Scientist: The target is the DUF1214 domain-containing protein from Flavobacterium psychroterrae, possibly just one domain of it.

Target sequence: MDPKSEYVISGKKLDAKYWSITAYDENGFLIKNPINKYSYNLEDVKYEADSISYKINLSGVEKKENWLPINDVKKATLIIRLYLPSEKVRDNLTVETLPTIQKVK

Starting minibinder: RVDVIIIIGADNLYIVIIIELDDDEYRVTVIVIYPDGSRREVVYRYSRRDRSIVRIRVPVDGREFVIDVRLDF

Folding the sequences together gives this model.
């Protein structure tokens, strides 16, 4: 990811006992940053007004909510982990139900 | 018991890893969803007596991602 580039992760909460989203660089390492924030989970992510949707901001520039700092990484990879997902969630893991990542700059 | 790991690259590549525990085995289903919507699936089986970390090879477009997955007990 270009250090000046910004991305937005858009997702909806999934029916599972726990889920988390972590960003890694192209080599599979956590992305060092000054706030030591590497992931968001179902408890610490800020939801939109519908209380279901969320957006996480991948940026080298601080954001007011749901900021995940990136630096000079060339390509970011997201790892999402679900523990004990419901049967409906497990059987419907598609690009329509899973988070997306979109470049905004 | 079911654990799921999903890996999303910025190029719209999804790797979905479904880990199902049955009595003495882990069943690991790896689904690769390519940007064109096509998908491929591979199923692995591991003995519960194996080590708690499993190295999974995920073939993607002639490349191979290696993922270390902890099998919780």
């Amino acid at each position: 990811m270009d250090p000046k580039s910004e991305y937005v992760i858009s997702g909806k909460k999934l029916d599972a006992k726990y889920w988390s989203i972590t960003a890694y660089d192209e080599n599979g390492f956590l992305i060092k940053n000054p706030i030591n924030k590497y992931s968001y989970n179902l408890e610490d992510v800020k939801y939109e007004a519908d209380s279901i949707s969320y957006k996480i901001n991948l940026s080298g520039v601080e954001k007011k909510e749901n900021w995940l700092p990136i630096n000079d990484v060339k390509k970011a990879t997201l790892i999402i982990r679900l523990y004990l997902p419901s049967e409906k969630v497990r059987d419907n893991l598609t690009v329509e139900t899973l988070p997306t990542i979109q470049k905004v700059k | 018991r079911v654990d799921v790991i999903i890996i999303i690259g910025a190029d719209n590549l999804y790797i979905v890893i479904i880990i199902e525990l049955d009595d003495d085995e882990y069943r690991v289903t790896v689904i690769v969803i390519y940007p064109d919507g096509s998908r491929r699936e591979v199923v692995y089986r591991y003995s519960r007596r194996d080590r708690s970390i499993v190295r999974i090879r995920v073939p993607v477009d002639g490349r191979e991602f290696v993922i270390d997955v902890r099998l919780d007990f």

Colleague: Nothing here is measured; all structures and all effects on binding are a model's predictions.

Scientist: The first trial pairs I5V and I6V in the binder's first strand. Ile5 rests against the target's Arg81, while Ile6 makes a backbone hydrogen bond to Ile80 and packs against Ile80, Leu82 and Leu98. What happens?

Colleague: The pair comes out behind in the prediction. Val5 takes up backbone pairing with the target's Leu82, and Val6 keeps Ile80 but trades both leucines for Arg81. The shorter side chains may cover this hydrophobic surface less well.

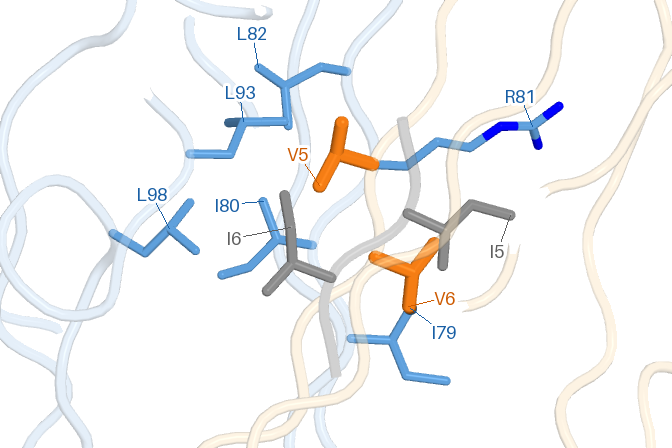
I5V and I6V near the target's Ile80, Arg81 and Leu82, with old side chains gray, new ones orange and target residues blue. In every panel, a dashed line is a polar contact in that particular model; a bond that most other predictions lack is treated as absent in the text.

Scientist: What about I5V with I7P? Binder Ile7 lies against the target's Ile79.

Colleague: That is predicted to impair binding severely, and no reliable pose emerges. Proline lacks a backbone NH and fits poorly in a sheet, so it plausibly disrupts the strand that pairs with the target.

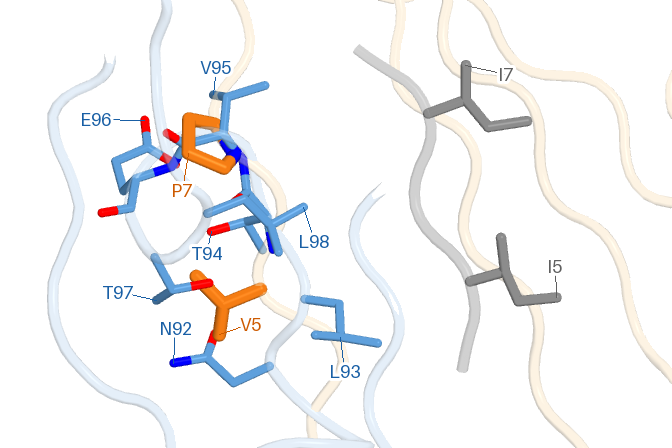
I5V and I7P overlaid on the parent's pose, with target residues Asn92 to Leu98.

Scientist: Next are E20H and D72T. Binder Glu20 only grazes the target's Arg90, and Asp72 has no lasting contact.

Colleague: The prediction is essentially unchanged. Neither replacement settles against the target, so both positions look peripheral.

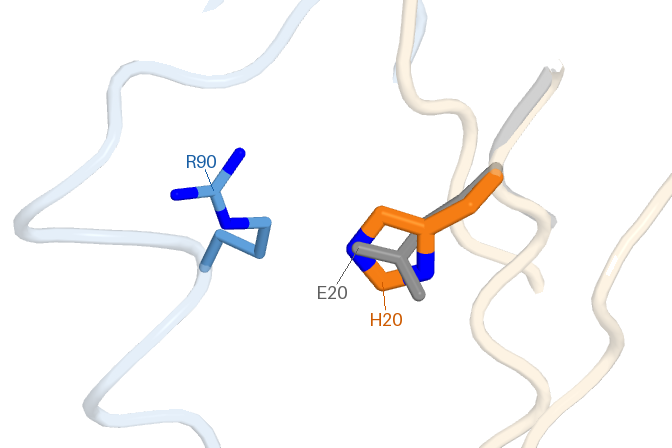
E20H with the target's Arg90.

Scientist: And D3N with I18T? Binder Asp3 leans on the target's Tyr83, and Ile18, in the second strand, on Leu93.

Colleague: This variant falls far behind in the prediction, with no dependable placement. It removes a charge and shrinks a hydrophobic side chain at once, and I can't separate those effects.

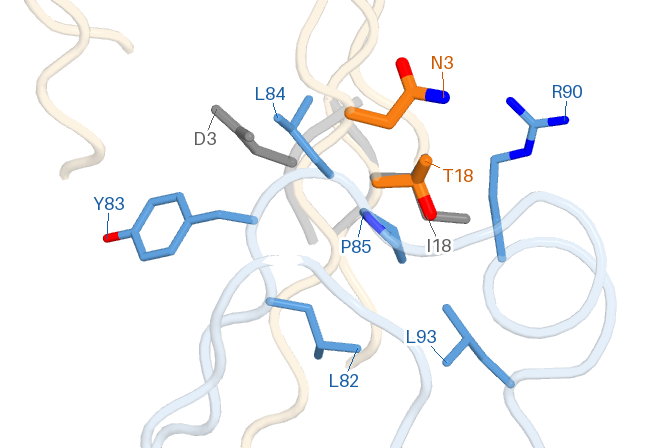
D3N and I18T overlaid on the parent's pose, near the target's Tyr83, Arg90 and Leu93.

Scientist: Suppose I5V comes with I8M. Binder Ile8 pairs its backbone with the target's Leu78 and contacts Leu78, Ile80 and Pro99.

Colleague: They come out level with the parent sequence, still the starting design. Val5 stays on the target's Arg81. Met8 keeps the backbone bond and exchanges Ile80 for Thr100 and Ile101, so a flexible hydrophobic side chain seems an adequate substitute.

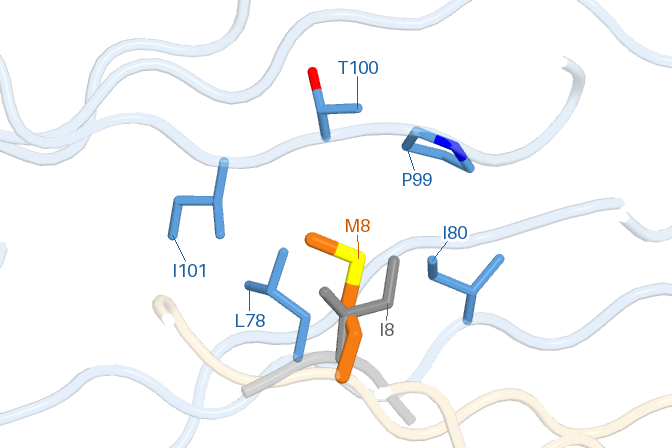
I8M among the target's Leu78, Ile80, Pro99, Thr100 and Ile101.

Scientist: How do R1S and R70D fare? Binder Arg1 packs against the target's Leu84, and Arg70 hydrogen-bonds to Arg81 through a backbone contact.

Colleague: They are predicted to impair binding. Ser1 hardly reaches the target's Leu84, and Asp70 just brushes Tyr83. Binder Val2 also loses Arg90, and Ile8 loses Pro99. The interface may loosen, though either mutation could be responsible.

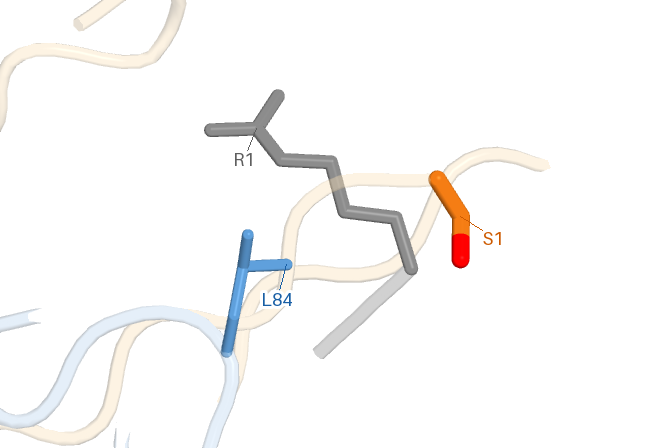
R1S beside the target's Leu84.

Scientist: Take V2S and D11N. Binder Val2 pairs its backbone with the target's Leu84 and touches Pro85 and Arg90, while Asp11 forms a salt bridge with Lys75.

Colleague: Predicted binding holds steady. Ser2 keeps only the backbone bond, and Asn11 has no stable partner. That suggests the lost packing and salt bridge are dispensable.

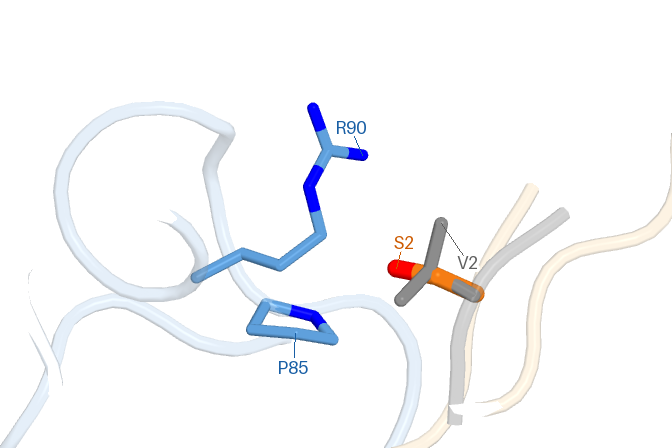
V2S near the target's Pro85 and Arg90.

Scientist: Then R1Y with Y14K? Besides Arg1 on the target's Leu84, that affects binder Tyr14, which covers Val95 and Leu98 and hydrogen-bonds to the Pro99 backbone.

Colleague: The two make little difference to the prediction. Tyr1 skims the target's Tyr83 and Leu84, and Lys14 still packs on Leu98, presumably through its long aliphatic stem. The bridge to Lys75 goes, but binder Asp3 gains one with Arg81 and Asn12 engages Thr100 and Ile101, which may compensate.

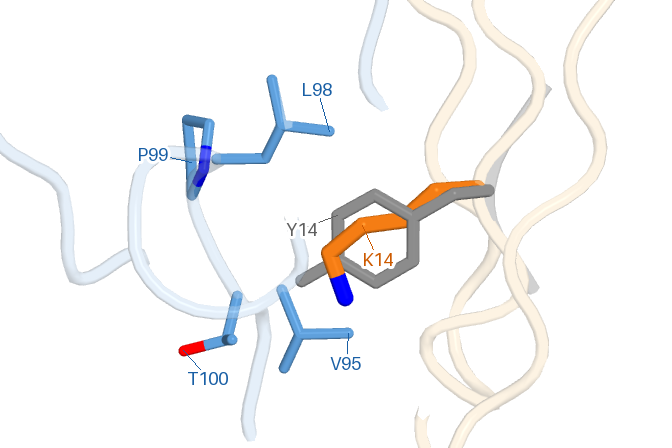
Y14K with the target's Val95, Leu98, Pro99 and Thr100.

Scientist: What of A10Q and R70K? Binder Ala10 is just within reach of the target's Ala76 and Ile101, and Arg70 has its bond to Arg81.

Colleague: They come out even in the prediction. Gln10 hydrogen-bonds to the target's Tyr7 and the Ala76 backbone, while Lys70 makes no steady contact. Binder Ile5 leaves Arg81 and Asp11 leaves Lys75, so gains and losses may cancel.

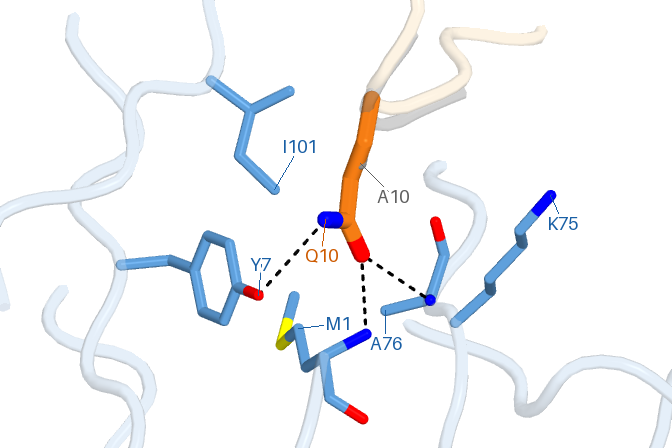
A10Q near the target's Tyr7, Lys75 and Ala76.

Scientist: Now I5A, I8F and D11S together, replacing the binder residues on the target's Arg81, the Leu78 patch and Lys75.

Colleague: A large impairment of binding is predicted, and the binder finds no convincing pose. Alanine favors strands less than isoleucine does, and a rigid phenylalanine may not fit where methionine did. Both explanations are tentative.

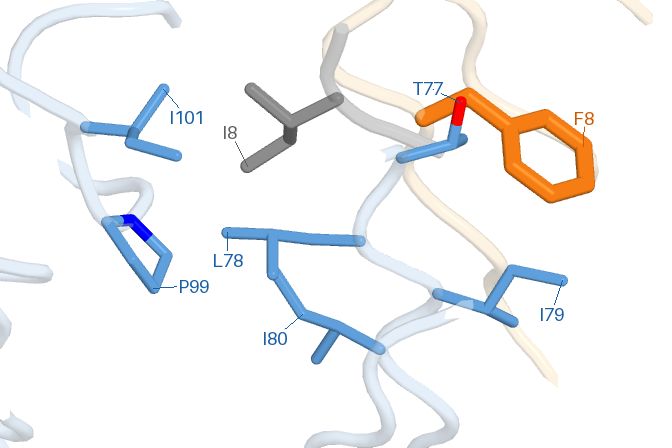
I8F overlaid on the parent's pose, near the target's Leu78, Ile80 and Pro99.

Scientist: And I6V with I7P, where the binder's isoleucines meet the target's Ile79, Ile80, Leu82 and Leu98?

Colleague: That also lands far behind in the prediction, without a trustworthy pose. Both variants containing Pro7 behave this way, supporting the idea of a disrupted strand, although proline never appears alone.

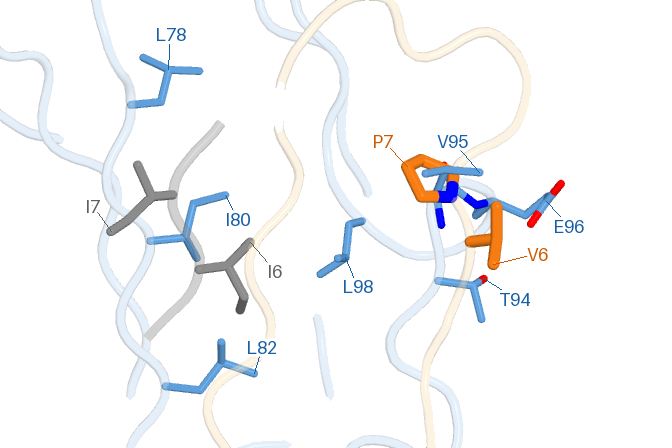
I6V and I7P overlaid on the parent's pose, with the target's Ile80, Leu82 and Leu98.

Scientist: In the binder's second strand, consider Y14S and V16M. Tyr14 sits on the target's Val95 and Leu98, and Val16 on Leu93.

Colleague: They are predicted to impair binding greatly, leaving the pose unresolved. Serine is probably too short to reach the target's Leu98 as tyrosine and lysine do, but Met16 could contribute too.

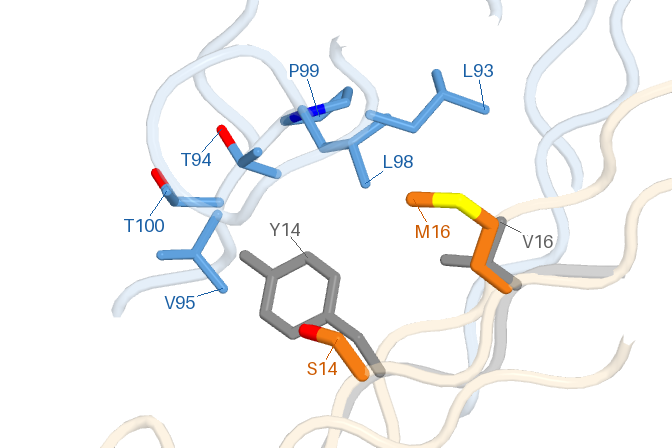
Y14S and V16M overlaid on the parent's pose, near the target's Leu93, Val95 and Leu98.

Scientist: What about I6E, D11E and D72W? Binder Ile6 lies on the target's Ile80, Leu82 and Leu98, Asp11 bridges to Lys75, and Asp72 is free.

Colleague: The result is about even in the prediction, but the pose is different. Glu6 only grazes the target's Lys103, and neither Glu11 nor Trp72 has a steady contact. So this is no evidence that the original hydrophobic patch accepts a charge.

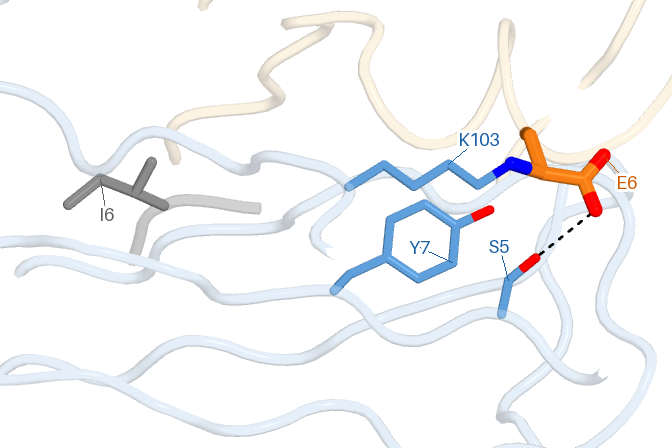
I6E with the old binder overlaid on the new pose, near the target's Ser5, Tyr7 and Lys103.

Scientist: How about I8L and Y14I? Binder Ile8 holds the target's Leu78, Ile80 and Pro99, and Tyr14 holds Val95, Leu98 and Pro99.

Colleague: These come out behind in the prediction, again in another pose. Leu8 pairs with the target's Ala76 backbone and touches Met1 and Leu78, while Ile14 has no lasting contact. Keeping both positions hydrophobic seems insufficient; shape and reach probably matter.

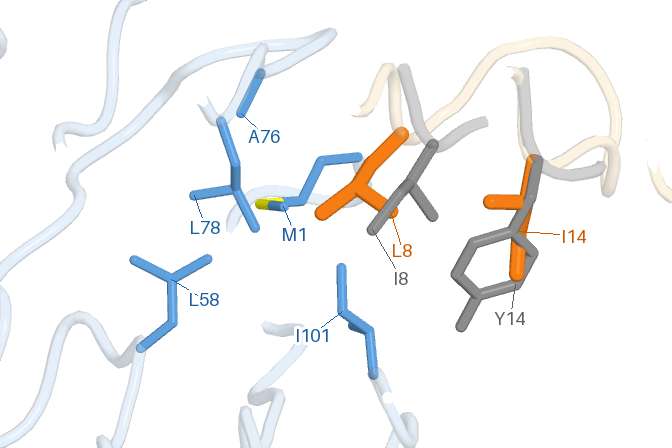
I8L and Y14I with the old binder overlaid on the new pose, near the target's Met1, Ala76 and Leu78.

Scientist: Next come I18E, Y34L and F73Q. Binder Ile18 packs against the target's Leu93, while Tyr34 and Phe73 have no stable contact.

Colleague: The trio is predicted to improve binding and becomes the parent sequence. Glu18 forms a salt bridge with the target's helical Arg90, which the earlier threonine could not do. Leu34 and Gln73 stay off the target, and binder Ile5 loses Arg81. The bridge is the likeliest reason, though it isn't isolated.

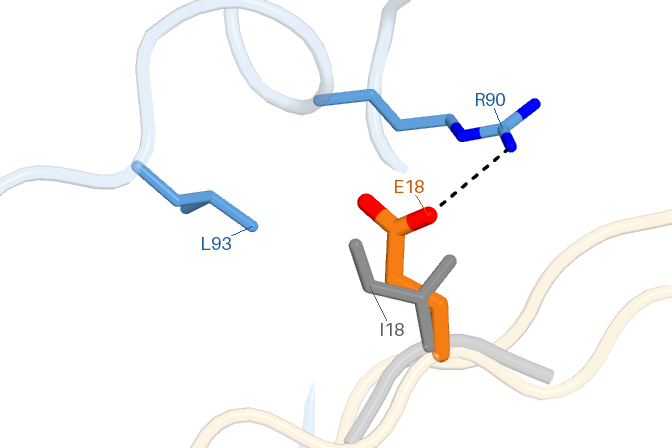
I18E with the target's Arg90 and Leu93.

Scientist: On that parent, what do V4K and G9Y do? Binder Val4 pairs its backbone with the target's Leu82 and packs on Leu82 and Leu93. Gly9 scarcely meets Ala76 and Ile101.

Colleague: They come out far ahead in the prediction, and both carry forward. The pose shifts: Lys4 lies against the target's Tyr83, and Tyr9 pairs with the Leu78 backbone while packing on Leu78, Thr100 and Ile101. Binder Asp3 takes over the backbone bond to Leu84, and Ile5 the one to Leu82.

Scientist: So the strand slides by one residue?

Colleague: Apparently, and because side chains alternate along a strand, that changes which ones face the hydrophobic patch. Lysine may favor the move by avoiding burial, while replacing flexible glycine may steady the strand. Neither mutation can take sole credit.

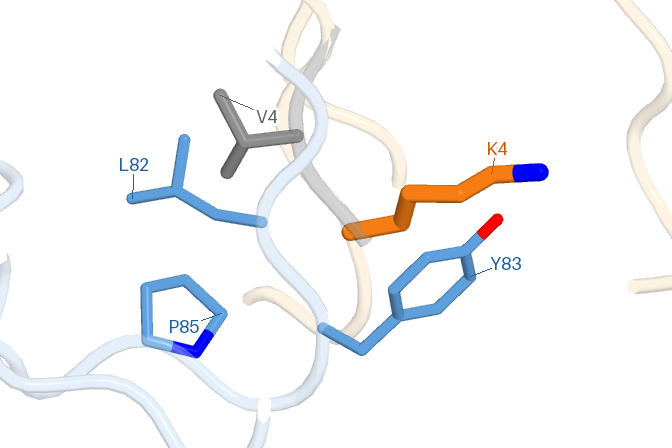
V4K with the old binder overlaid on the new pose, beside the target's Leu82, Tyr83 and Pro85.

Scientist: Then I5L and E18F? Binder Ile5 now packs against the target's Leu82, Pro85 and Leu93, and Glu18 bridges to Arg90.

Colleague: Binding is predicted to be impaired. Leu5 keeps the same contacts, whereas Phe18 replaces the salt bridge with packing on the target's Arg90 and Leu93. That points to the value of the charge pair, though leucine's weaker strand preference could also count.

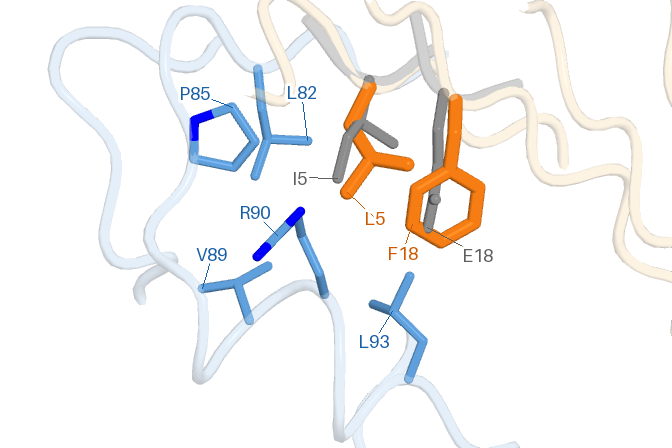
I5L and E18F near the target's Leu82, Pro85, Arg90 and Leu93.

Scientist: What about V16R and P35E? Binder Val16 now only skims the target's Leu93, and Pro35 has no steady contact.

Colleague: The prediction hardly moves, so the parent sequence stays. Arg16 hydrogen-bonds to the backbone of the target's Arg90 and Leu93, and Glu35 remains unengaged. Binder Ile5 loses Leu93 and Ile7 loses Ile80 as Tyr9 shifts its packing, which may offset the new bonds.

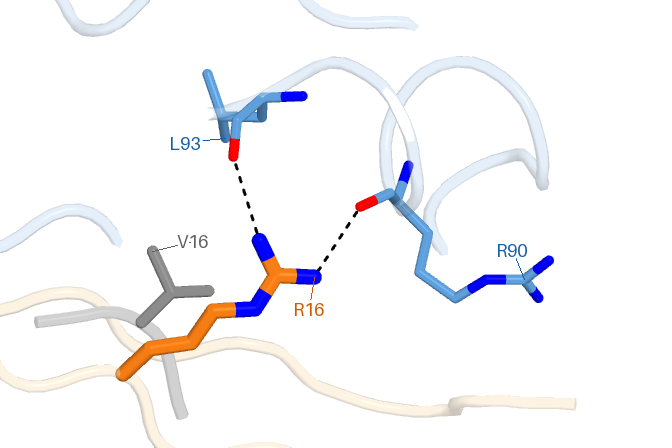
V16R with the target's Arg90 and Leu93.

Scientist: And Y9K with A10I? Binder Tyr9 pairs with the target's Leu78 and covers Leu78, Thr100 and Ile101, while Ala10 rests on Thr77.

Colleague: The pair comes out ahead in the prediction and is kept. Lys9 retains the backbone bond and packing with the target's Leu78 but gives up the rest, and Ile10 hardly touches Thr77. The contacts don't explain the gain; isoleucine's preference for strands might help.

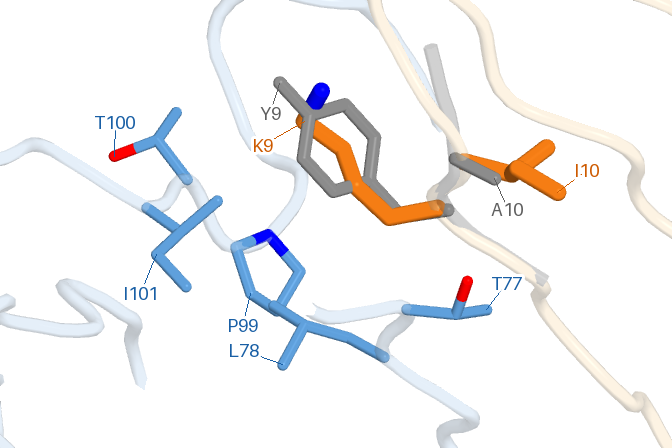
Y9K and A10I near the target's Thr77, Leu78, Thr100 and Ile101.

Scientist: Which design is best overall?

Colleague: That last one, carrying V4K, G9K, A10I, I18E, Y34L and F73Q relative to the start. It comes out far ahead of the starting design in the prediction, with a confidently modelled interface.

Final sequence: RVDKIIIIKIDNLYIVIEIELDDDEYRVTVIVILPDGSRREVVYRYSRRDRSIVRIRVPVDGREFVIDVRLDQ

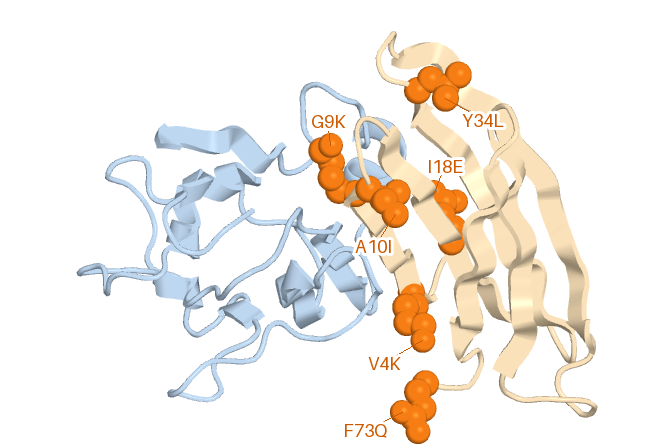
The final complex, with the target pale blue, the binder pale orange and side chains that differ from the start as orange spheres.

Scientist: What does this target want from a binder?

Colleague: The predictions favor an unbroken strand alongside the target's own, with binder positions 3, 5, 7 and 9 making backbone bonds to Leu84, Leu82, Ile80 and Leu78. Branched hydrophobic side chains suit positions 5 and 7, where isoleucines cover the target's Leu82, Pro85, Leu93, Ile80 and Leu98. On the strand's other face, binder Lys4 meets Tyr83 and Ile8 meets Ile79. Position 9 accepts tyrosine or lysine, so its backbone pairing may matter more than a ring.

In the second strand, they favor a long side chain at binder position 14, such as tyrosine over the target's Val95 and Leu98, and glutamate at 18 facing Arg90. Binder Arg39 adds a hydrogen bond to the Leu93 backbone, while Asp11's bridge to Lys75 looks optional, at least in the starting pose.

The predictions argue against proline in the pairing strand, shortening position 14, and trading the Arg90 salt bridge for an aromatic ring. Each of those lessons comes from combined mutations, so each remains an inference.